# Designing a nanobody against serine acetyltransferase

The target is serine acetyltransferase from Enterobacterales.

Target sequence: MNRKLNSKFGIDIELGAVIGYGLDIPHHMGIVITKKARIGCNLSLKQNTTVGNKQGLKEDDFIIIGNNVDIGANTCIIGSITIGDNVIIGAMSFVNKSIPANSIYITKKTSEVIPVINHKKWD

Starting nanobody, numbered sequentially along the chain: QVQLQESGGGLVQAGGSLRLSCAVSGSIFNLLLLGWYRQAPGKQREFVASIFSNGYREYRDSVKGRFTISRDNAKNTVYLQMNSLKPEDTAVYYCNALLSDPDDTNIRKRYWGQGTQVTVSS

The predicted pose of the binder on its target:
């Protein structure tokens, strides 16, 4: 007899996900965690973050996360992967490969400022 | 290529104990889990226990509290300690490994050992 795990705080953790103690969600909006997640203790998840497998209902689609992992905001983690203990994932990351323990995952970003052509001002 | 070799099966009286071992050799890059399944004559192969790469353990309900899965990373070996054995635990026990493809983590492959017989007599 199973009950659907529900959240009042904009958190969608599928029934079947396994998460150790000490889960920290400081901004509990836009959190999605697949039923195939197997997560250790003291995970920190920032807002708009998906721990999900885009491949649907594959029986062996596991996302495995160790202890003391910190995941920055607006991050998508997919694929059948292992994220080791003590990993820090920077904000706005796309993660589709395994990350060794004691690592920092950094996505380098470049921005441009381009003028708007034919811009009109109102008087 | 992953290779799995089981050992430790045998004949034991009900209430007794056995410890199965599974030596894992070859490339375990992108290992997701190691586990044990079993198959009794005329029945489907069934899940017994698994240990995930982060150390989390899962068990079939009928063996919880009696069986313990563990892993020795230095020896690259997984164990199944089976206590309080019952005649219904009689089966061929298979070690298995689940790995993801390093180039496409949406592709997974499961490897099996050849099995070891466990027989529990009343």

All structures and binding effects described here are computed, not measured.

## The CDR2 and CDR3 contacts

Design 1. The nanobody's Tyr56 rests against target Val18 and Arg38, while its Thr105 touches target Gly79 and Ile81 and hydrogen-bonds to Ser80 and Asn96. How should Tyr56→His/Thr105→Gly rank against the starting sequence?

Prediction: Above it, and this becomes the parent sequence. His56 keeps the same partners, and Gly105 bonds backbone to backbone with target Ser80 and Asn96. Binder Asn30 gains contact with target Ser98, while binder Ser100 and Arg108 lose some contacts. Glycine may let the backbones fit together better, but neither substitution is tested alone.

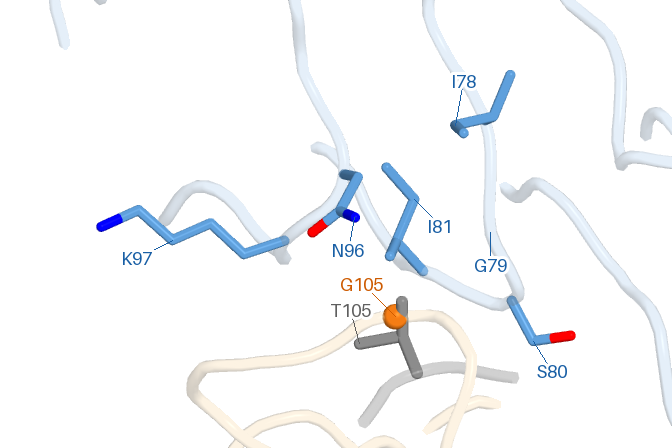
Thr105→Gly beside target Gly79, Ser80, Ile81 and Asn96, with the old residue gray, the new orange and the target blue. The close-ups each come from a single predicted structure, whose polar contacts are dashed; some don't hold up in repeat predictions, and the text doesn't count them.

Design 2. His56 lies against target Val18 and Arg38, and binder Asp104 grazes target Asn96. Is His56→Asp/Asp104→Leu an upgrade?

Prediction: No, it is a large downgrade, with no reliable bound arrangement. Aspartate may suit the nonpolar valine poorly despite the nearby arginine, though the leucine could also be responsible.

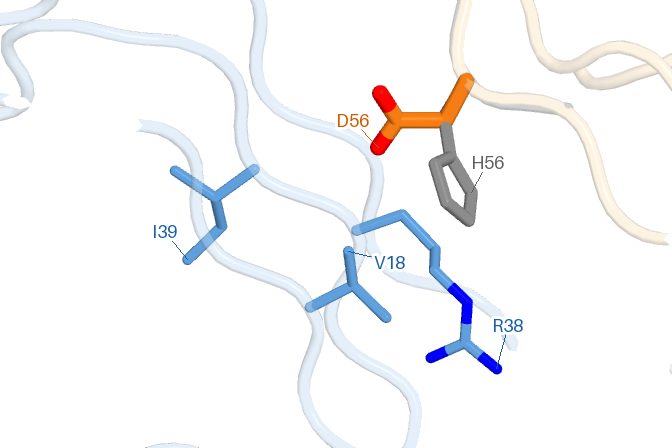
His56→Asp, overlaid on the parent's pose, near target Val18, Arg38 and Ile39.

Design 3. Ile107 makes no lasting target contact. What does Ile107→Thr do to the interaction?

Prediction: It loosens it greatly. Threonine also stays clear of the target, and binder Ser53 loses its hydrogen bond to target Thr82. Local contacts do not explain this.

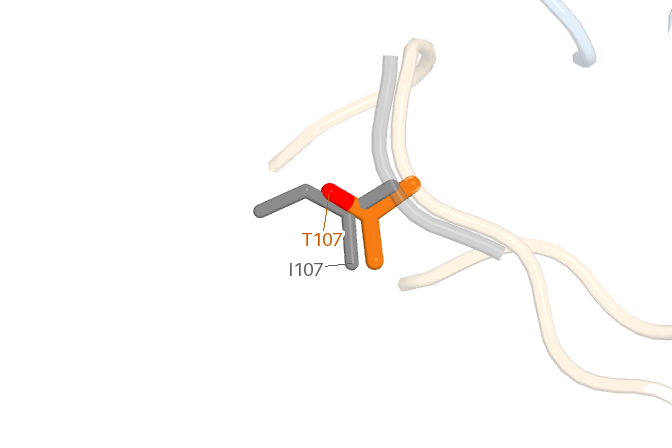
Ile107→Thr, with no target residue close enough to draw.

Design 4. Gly105 pairs with the backbone of target Ser80 and Asn96. Does Gly105→Lys leave binding intact?

Prediction: No, it severely impairs modelled binding, and no dependable complex emerges. A long side chain probably obstructs the close approach that backbone pairing needs.

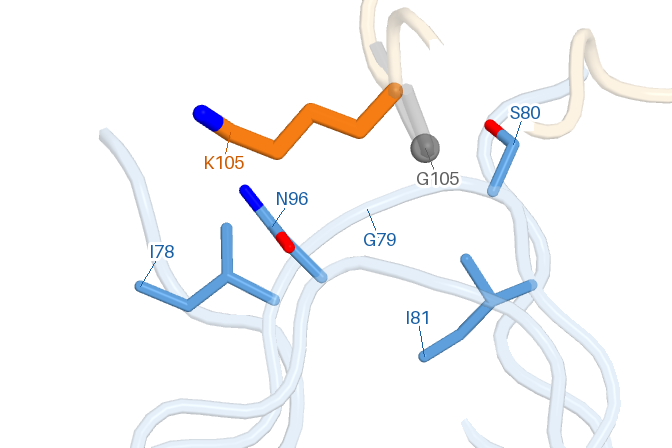
Gly105→Lys beside target Gly79, Ser80, Ile81 and Asn96.

Design 5. Ser100 and Gly105 both hydrogen-bond to the backbone of target Ser80. Where should Ser100→Tyr/Gly105→Leu rank against the parent sequence?

Prediction: Far below it, without a trustworthy placement. Either enlarged side chain could crowd this stretch of target backbone.

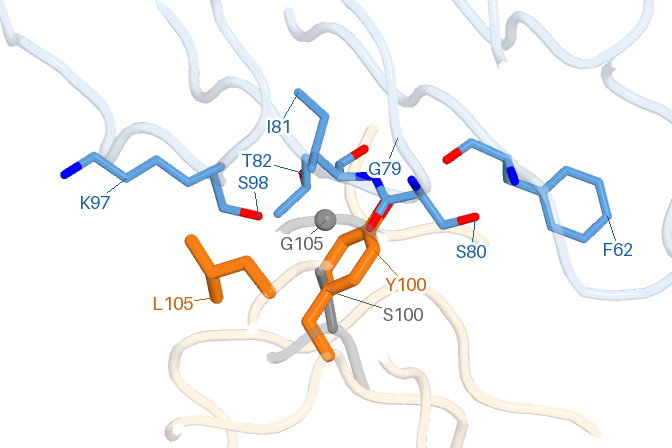
Ser100→Tyr/Gly105→Leu, overlaid on the parent's pose, near target Phe62, Ser80 and Ile81.

Design 6. Ser53 hydrogen-bonds to target Thr82. Is Ser53→Pro an upgrade?

Prediction: No, it is a steep downgrade, and the binding geometry becomes uncertain. Proline lacks the hydroxyl and restricts the backbone, so it may both remove the bond and distort CDR2.

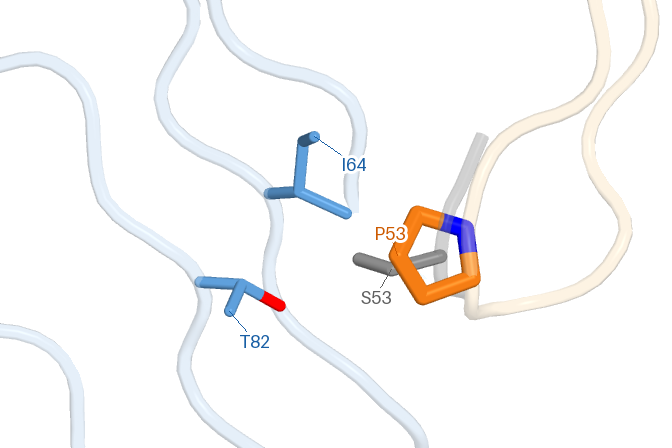
Ser53→Pro, overlaid on the parent's pose, near target Ile64 and Thr82.

## Around the target's Phe62 and Ile64

Design 7. Leu33 and Leu98 both touch target Phe62, the latter also reaching target Asp60. Binder Asp103 skims target Asn96 and Lys97. What does Leu33→Val/Leu98→Gly/Asp103→Lys do to the interaction?

Prediction: It loosens it sharply, leaving no credible complex. Shrinking both leucines may uncover the aromatic ring, and the new lysine could repel target Lys97.

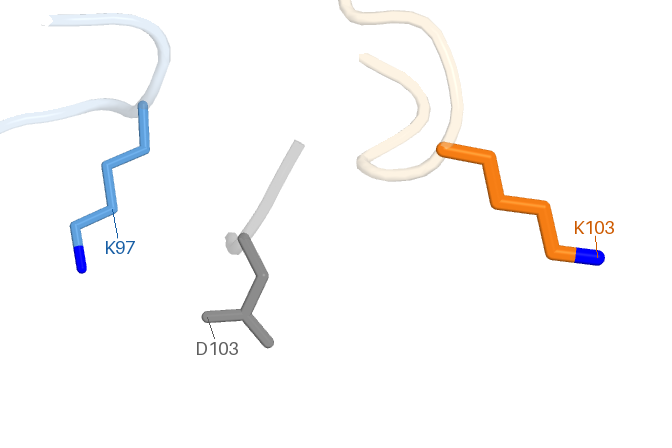
Asp103→Lys, overlaid on the parent's pose, near target Lys97.

Design 8. Leu32 sits against target Ile64, Ser80 and Ile81. Binder Phe52 covers target Arg38, Phe62 and Ile64, and binder His56 meets target Val18 and Arg38. Does Leu32→Ile/Phe52→Tyr/His56→Tyr leave binding intact?

Prediction: No, it impairs expected binding. Ile32 loses target Ser80, while Tyr52 keeps its partners. Tyr56 trades target Arg38 for Ile39 and hydrogen-bonds to the target backbone at Gly20 and Ile39. The new bonds apparently do not offset the other changes, whose effects cannot be separated.

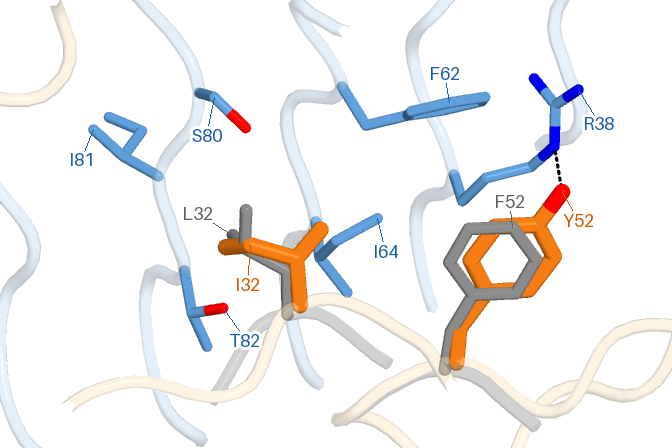
Leu32→Ile/Phe52→Tyr among target Arg38, Phe62, Ile64 and Ile81.

Design 9. Leu98 touches target Asp60 and Phe62, binder Ser100 bonds to target Ser80, and binder Asp103 brushes target Asn96 and Lys97. How should Leu98→Met/Ser100→Leu/Asp103→Ser rank?

Prediction: Far below the parent sequence, with no reliable placement. As in design 5, a bulky residue replaces Ser100, which suggests a shared cause without isolating it.

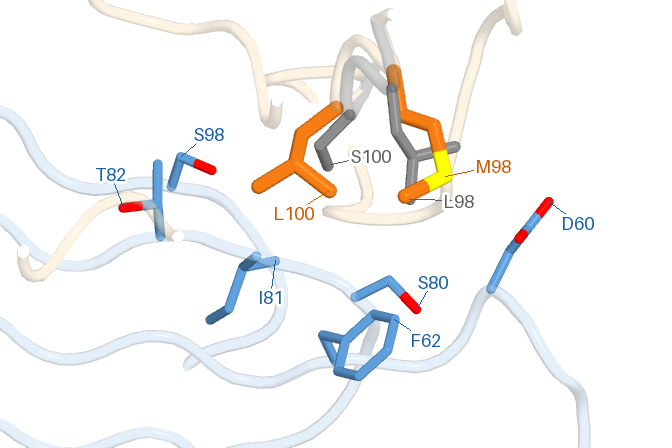
Leu98→Met/Ser100→Leu, overlaid on the parent's pose, near target Asp60, Phe62 and Ser80.

Design 10. Leu33 leans on target Phe62. Is Leu33→Gly an upgrade?

Prediction: No, it is a downgrade. Glycine makes no steady contact, and other contacts shift: binder Phe29 gains target Ser98 and Pro100, while binder His56 loses target Arg38. Lost hydrophobic packing against the aromatic ring is the likely cost.

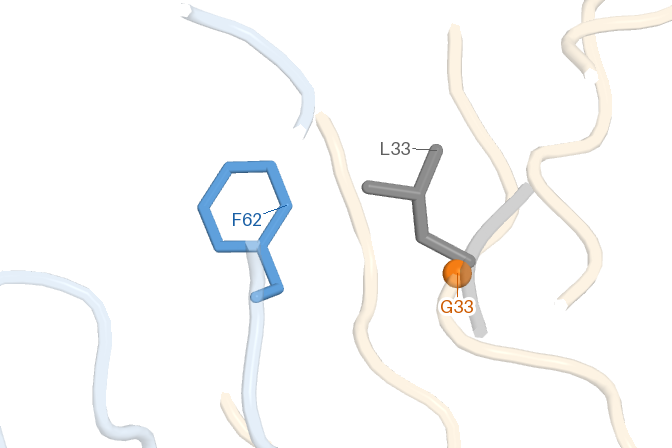
Leu33→Gly opposite target Phe62.

## The target's acidic loop and the binder's periphery

Design 11. Arg108 lies against target Asp60, bonds to its backbone and forms a salt bridge with target Asp61. What does Arg108→Lys do to the interaction?

Prediction: It tightens it, and this design becomes the parent sequence. Lys108 gives up the backbone bond but forms salt bridges with both aspartates and touches target Ser80. Its compact charged tip may fit between the acids better. In CDR1, Phe29 gains target Pro100, Leu31's backbone bonds to target Thr82, and Asn30 eases away from target Ser98.

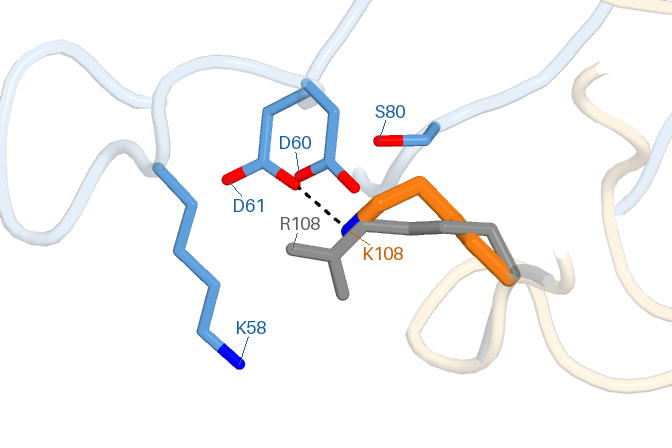
Arg108→Lys beside target Asp60, Asp61 and Ser80.

Design 12. Leu98 now rests on target Asp60, and binder Gly105 still pairs with target Ser80 and Asn96. Does Leu98→Asn/Gly105→Arg leave binding intact?

Prediction: No, computed binding suffers badly, and the pose is unresolved. Crowding at position 105 would fit designs 4 and 5, although the polar asparagine may contribute.

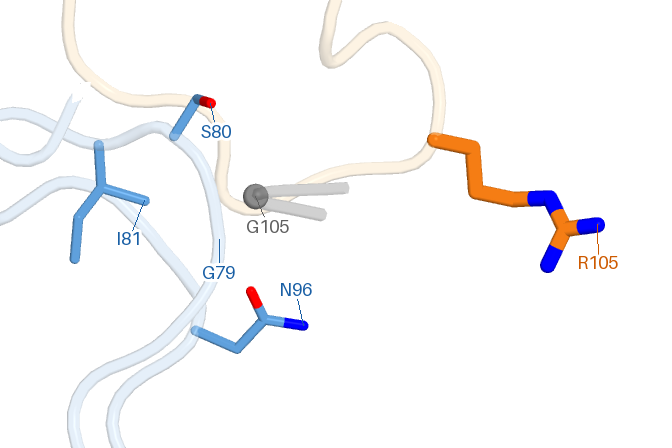
Gly105→Arg, overlaid on the parent's pose, near target Ser80, Ile81 and Asn96.

Design 13. Ile107 still lacks a steady target partner. How should Ile107→Thr rank against the parent sequence now carrying Lys108?

Prediction: About level, so the parent stays. Threonine again makes no lasting contact. The contrast with design 3 suggests that the effect depends on neighboring residues, though the contacts do not show how.

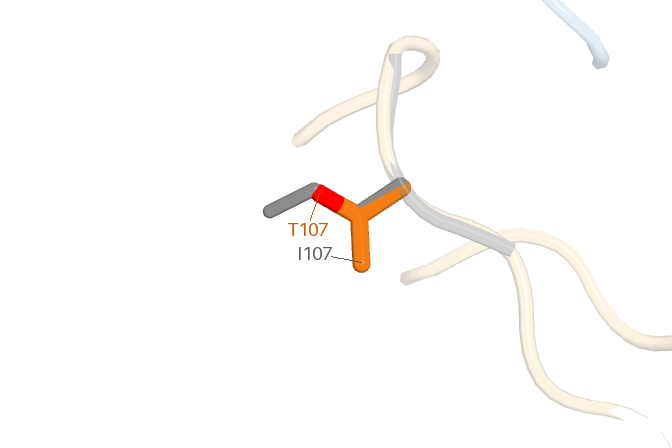
Ile107→Thr, with no target residue within drawing range.

Design 14. Arg57, in CDR2, has no persistent target contact. Is Arg57→Thr an upgrade?

Prediction: No, it is a downgrade. Thr57 finds no partner either, while binder Phe29 loses target Pro100 and binder Asn30 regains target Ser98. The cause is unclear and presumably indirect.

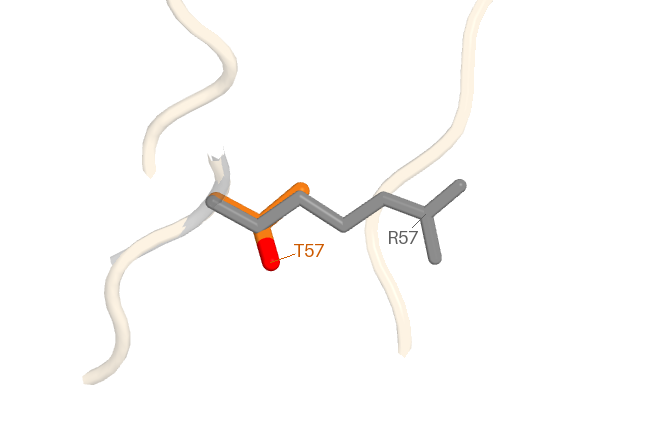
Arg57→Thr, with no target residue near enough to show.

## CDR1 and the surface around target Thr82

Design 15. Asn30 only brushes target Thr82 and Ser98. What does Asn30→Thr do to the interaction?

Prediction: It loosens it. Thr30 touches the same residues just as lightly, but binder Phe29 loses target Pro100 and binder Lys108 loses its salt bridge to target Asp60. The branched side chain may shift CDR1 and the nanobody's seating.

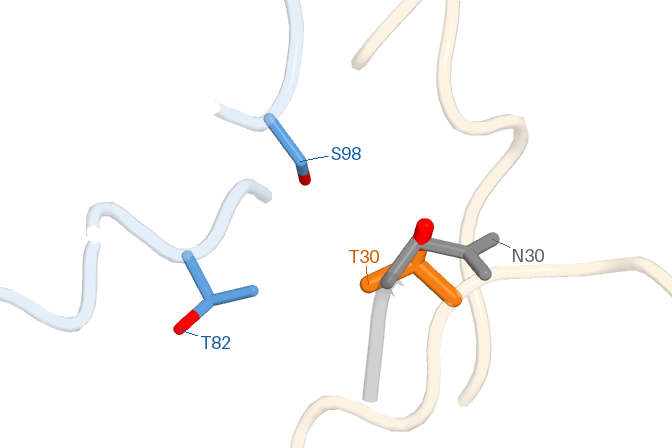
Asn30→Thr near target Thr82 and Ser98.

Design 16. Phe29 lies on target Ser98 and Pro100, binder Asn30 grazes target Thr82 and Ser98, and binder His56 meets target Val18 and Arg38. Does Phe29→Ser/Asn30→Phe/His56→Met leave binding intact?

Prediction: Yes, and it improves modelled binding, making this the parent sequence. Ser29 makes no steady contact, but Phe30 covers target Thr82, Ser98 and Pro100. Met56 keeps histidine's partners and adds target Ile39, while binder Leu31 loses its backbone bond to target Thr82. Broader nonpolar packing at either site could explain the gain.

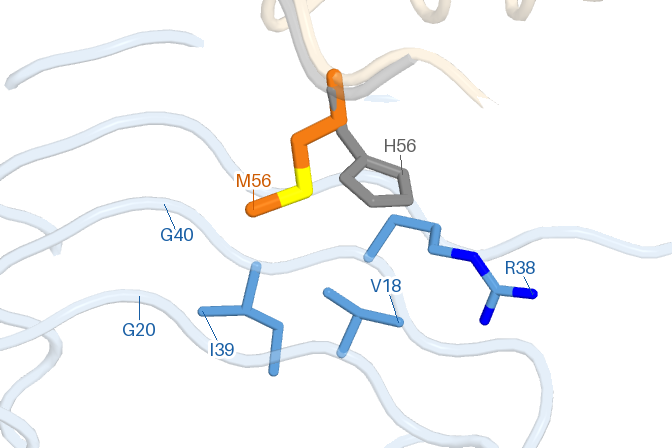
His56→Met among target Val18, Arg38 and Ile39.

Design 17. Leu32 nestles among target Ile64, Ser80, Ile81 and Thr82. How should Leu32→Ala rank against the parent sequence?

Prediction: Far below it. Alanine scarcely reaches target Ile64 and Thr82. Binder Ser53 also loses its bond to target Thr82, and binder Lys108 its salt bridge to target Asp60. Leucine probably acts as a hydrophobic anchor that keeps these polar contacts aligned.

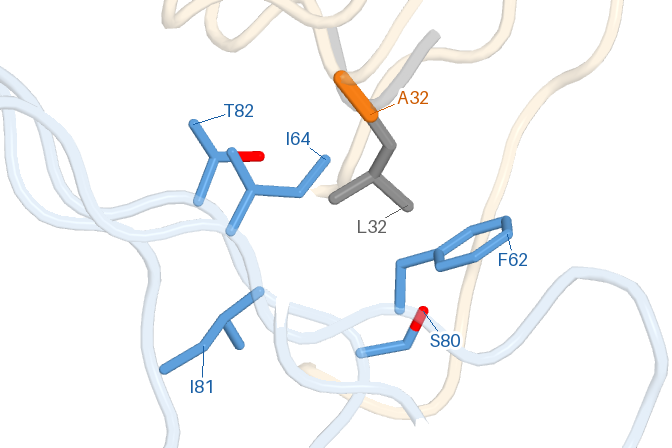
Leu32→Ala among target Ile64, Ser80, Ile81 and Thr82.

## The whole interface

Design 16 is the best overall, differing from the start by Phe29→Ser/Asn30→Phe/Tyr56→Met/Thr105→Gly/Arg108→Lys. It is predicted to bind far better than the starting nanobody, with moderate confidence in its interface.

Final sequence: QVQLQESGGGLVQAGGSLRLSCAVSGSISFLLLLGWYRQAPGKQREFVASIFSNGMREYRDSVKGRFTISRDNAKNTVYLQMNSLKPEDTAVYYCNALLSDPDDGNIKKRYWGQGTQVTVSS

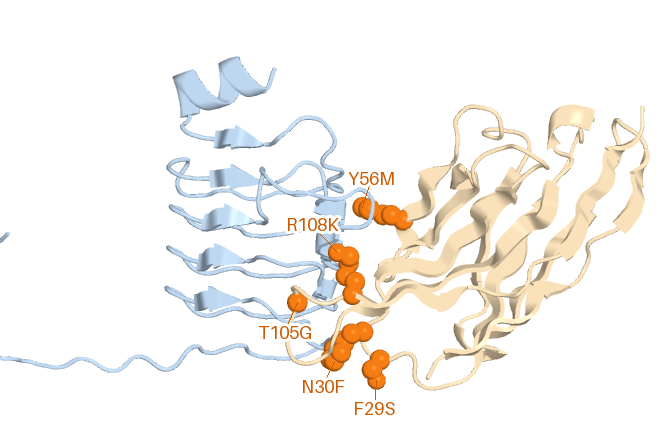
The final complex, with the target pale blue, the nanobody pale orange and side chains that differ from the start as orange spheres.

The predictions favor a hydrophobic center, with binder Leu32, Leu33 and Phe52 covering target Phe62, Ile64 and Ile81. They also favor Phe30 over target Pro100 and Met56 beside target Val18, although these arrive together with Ser29 and cannot be credited separately.

Around this center, the preferred contacts are polar. Binder Ser53 bonds to target Thr82, while binder Asn54, Ser100 and Gly105 bond to the target backbone. Binder Glu58 pairs with target Arg38, and binder Lys108 and Arg110 meet the target's acidic loop at Asp60 and Asp61, with lysine preferred to arginine at 108.

The predictions disfavor cutting back Leu32 or Leu33, proline at 53, and long side chains at 105 and probably at 100. They also argue for caution at Arg57 and Ile107, where a substitution can weaken computed binding even though the residue makes no steady contact with the target.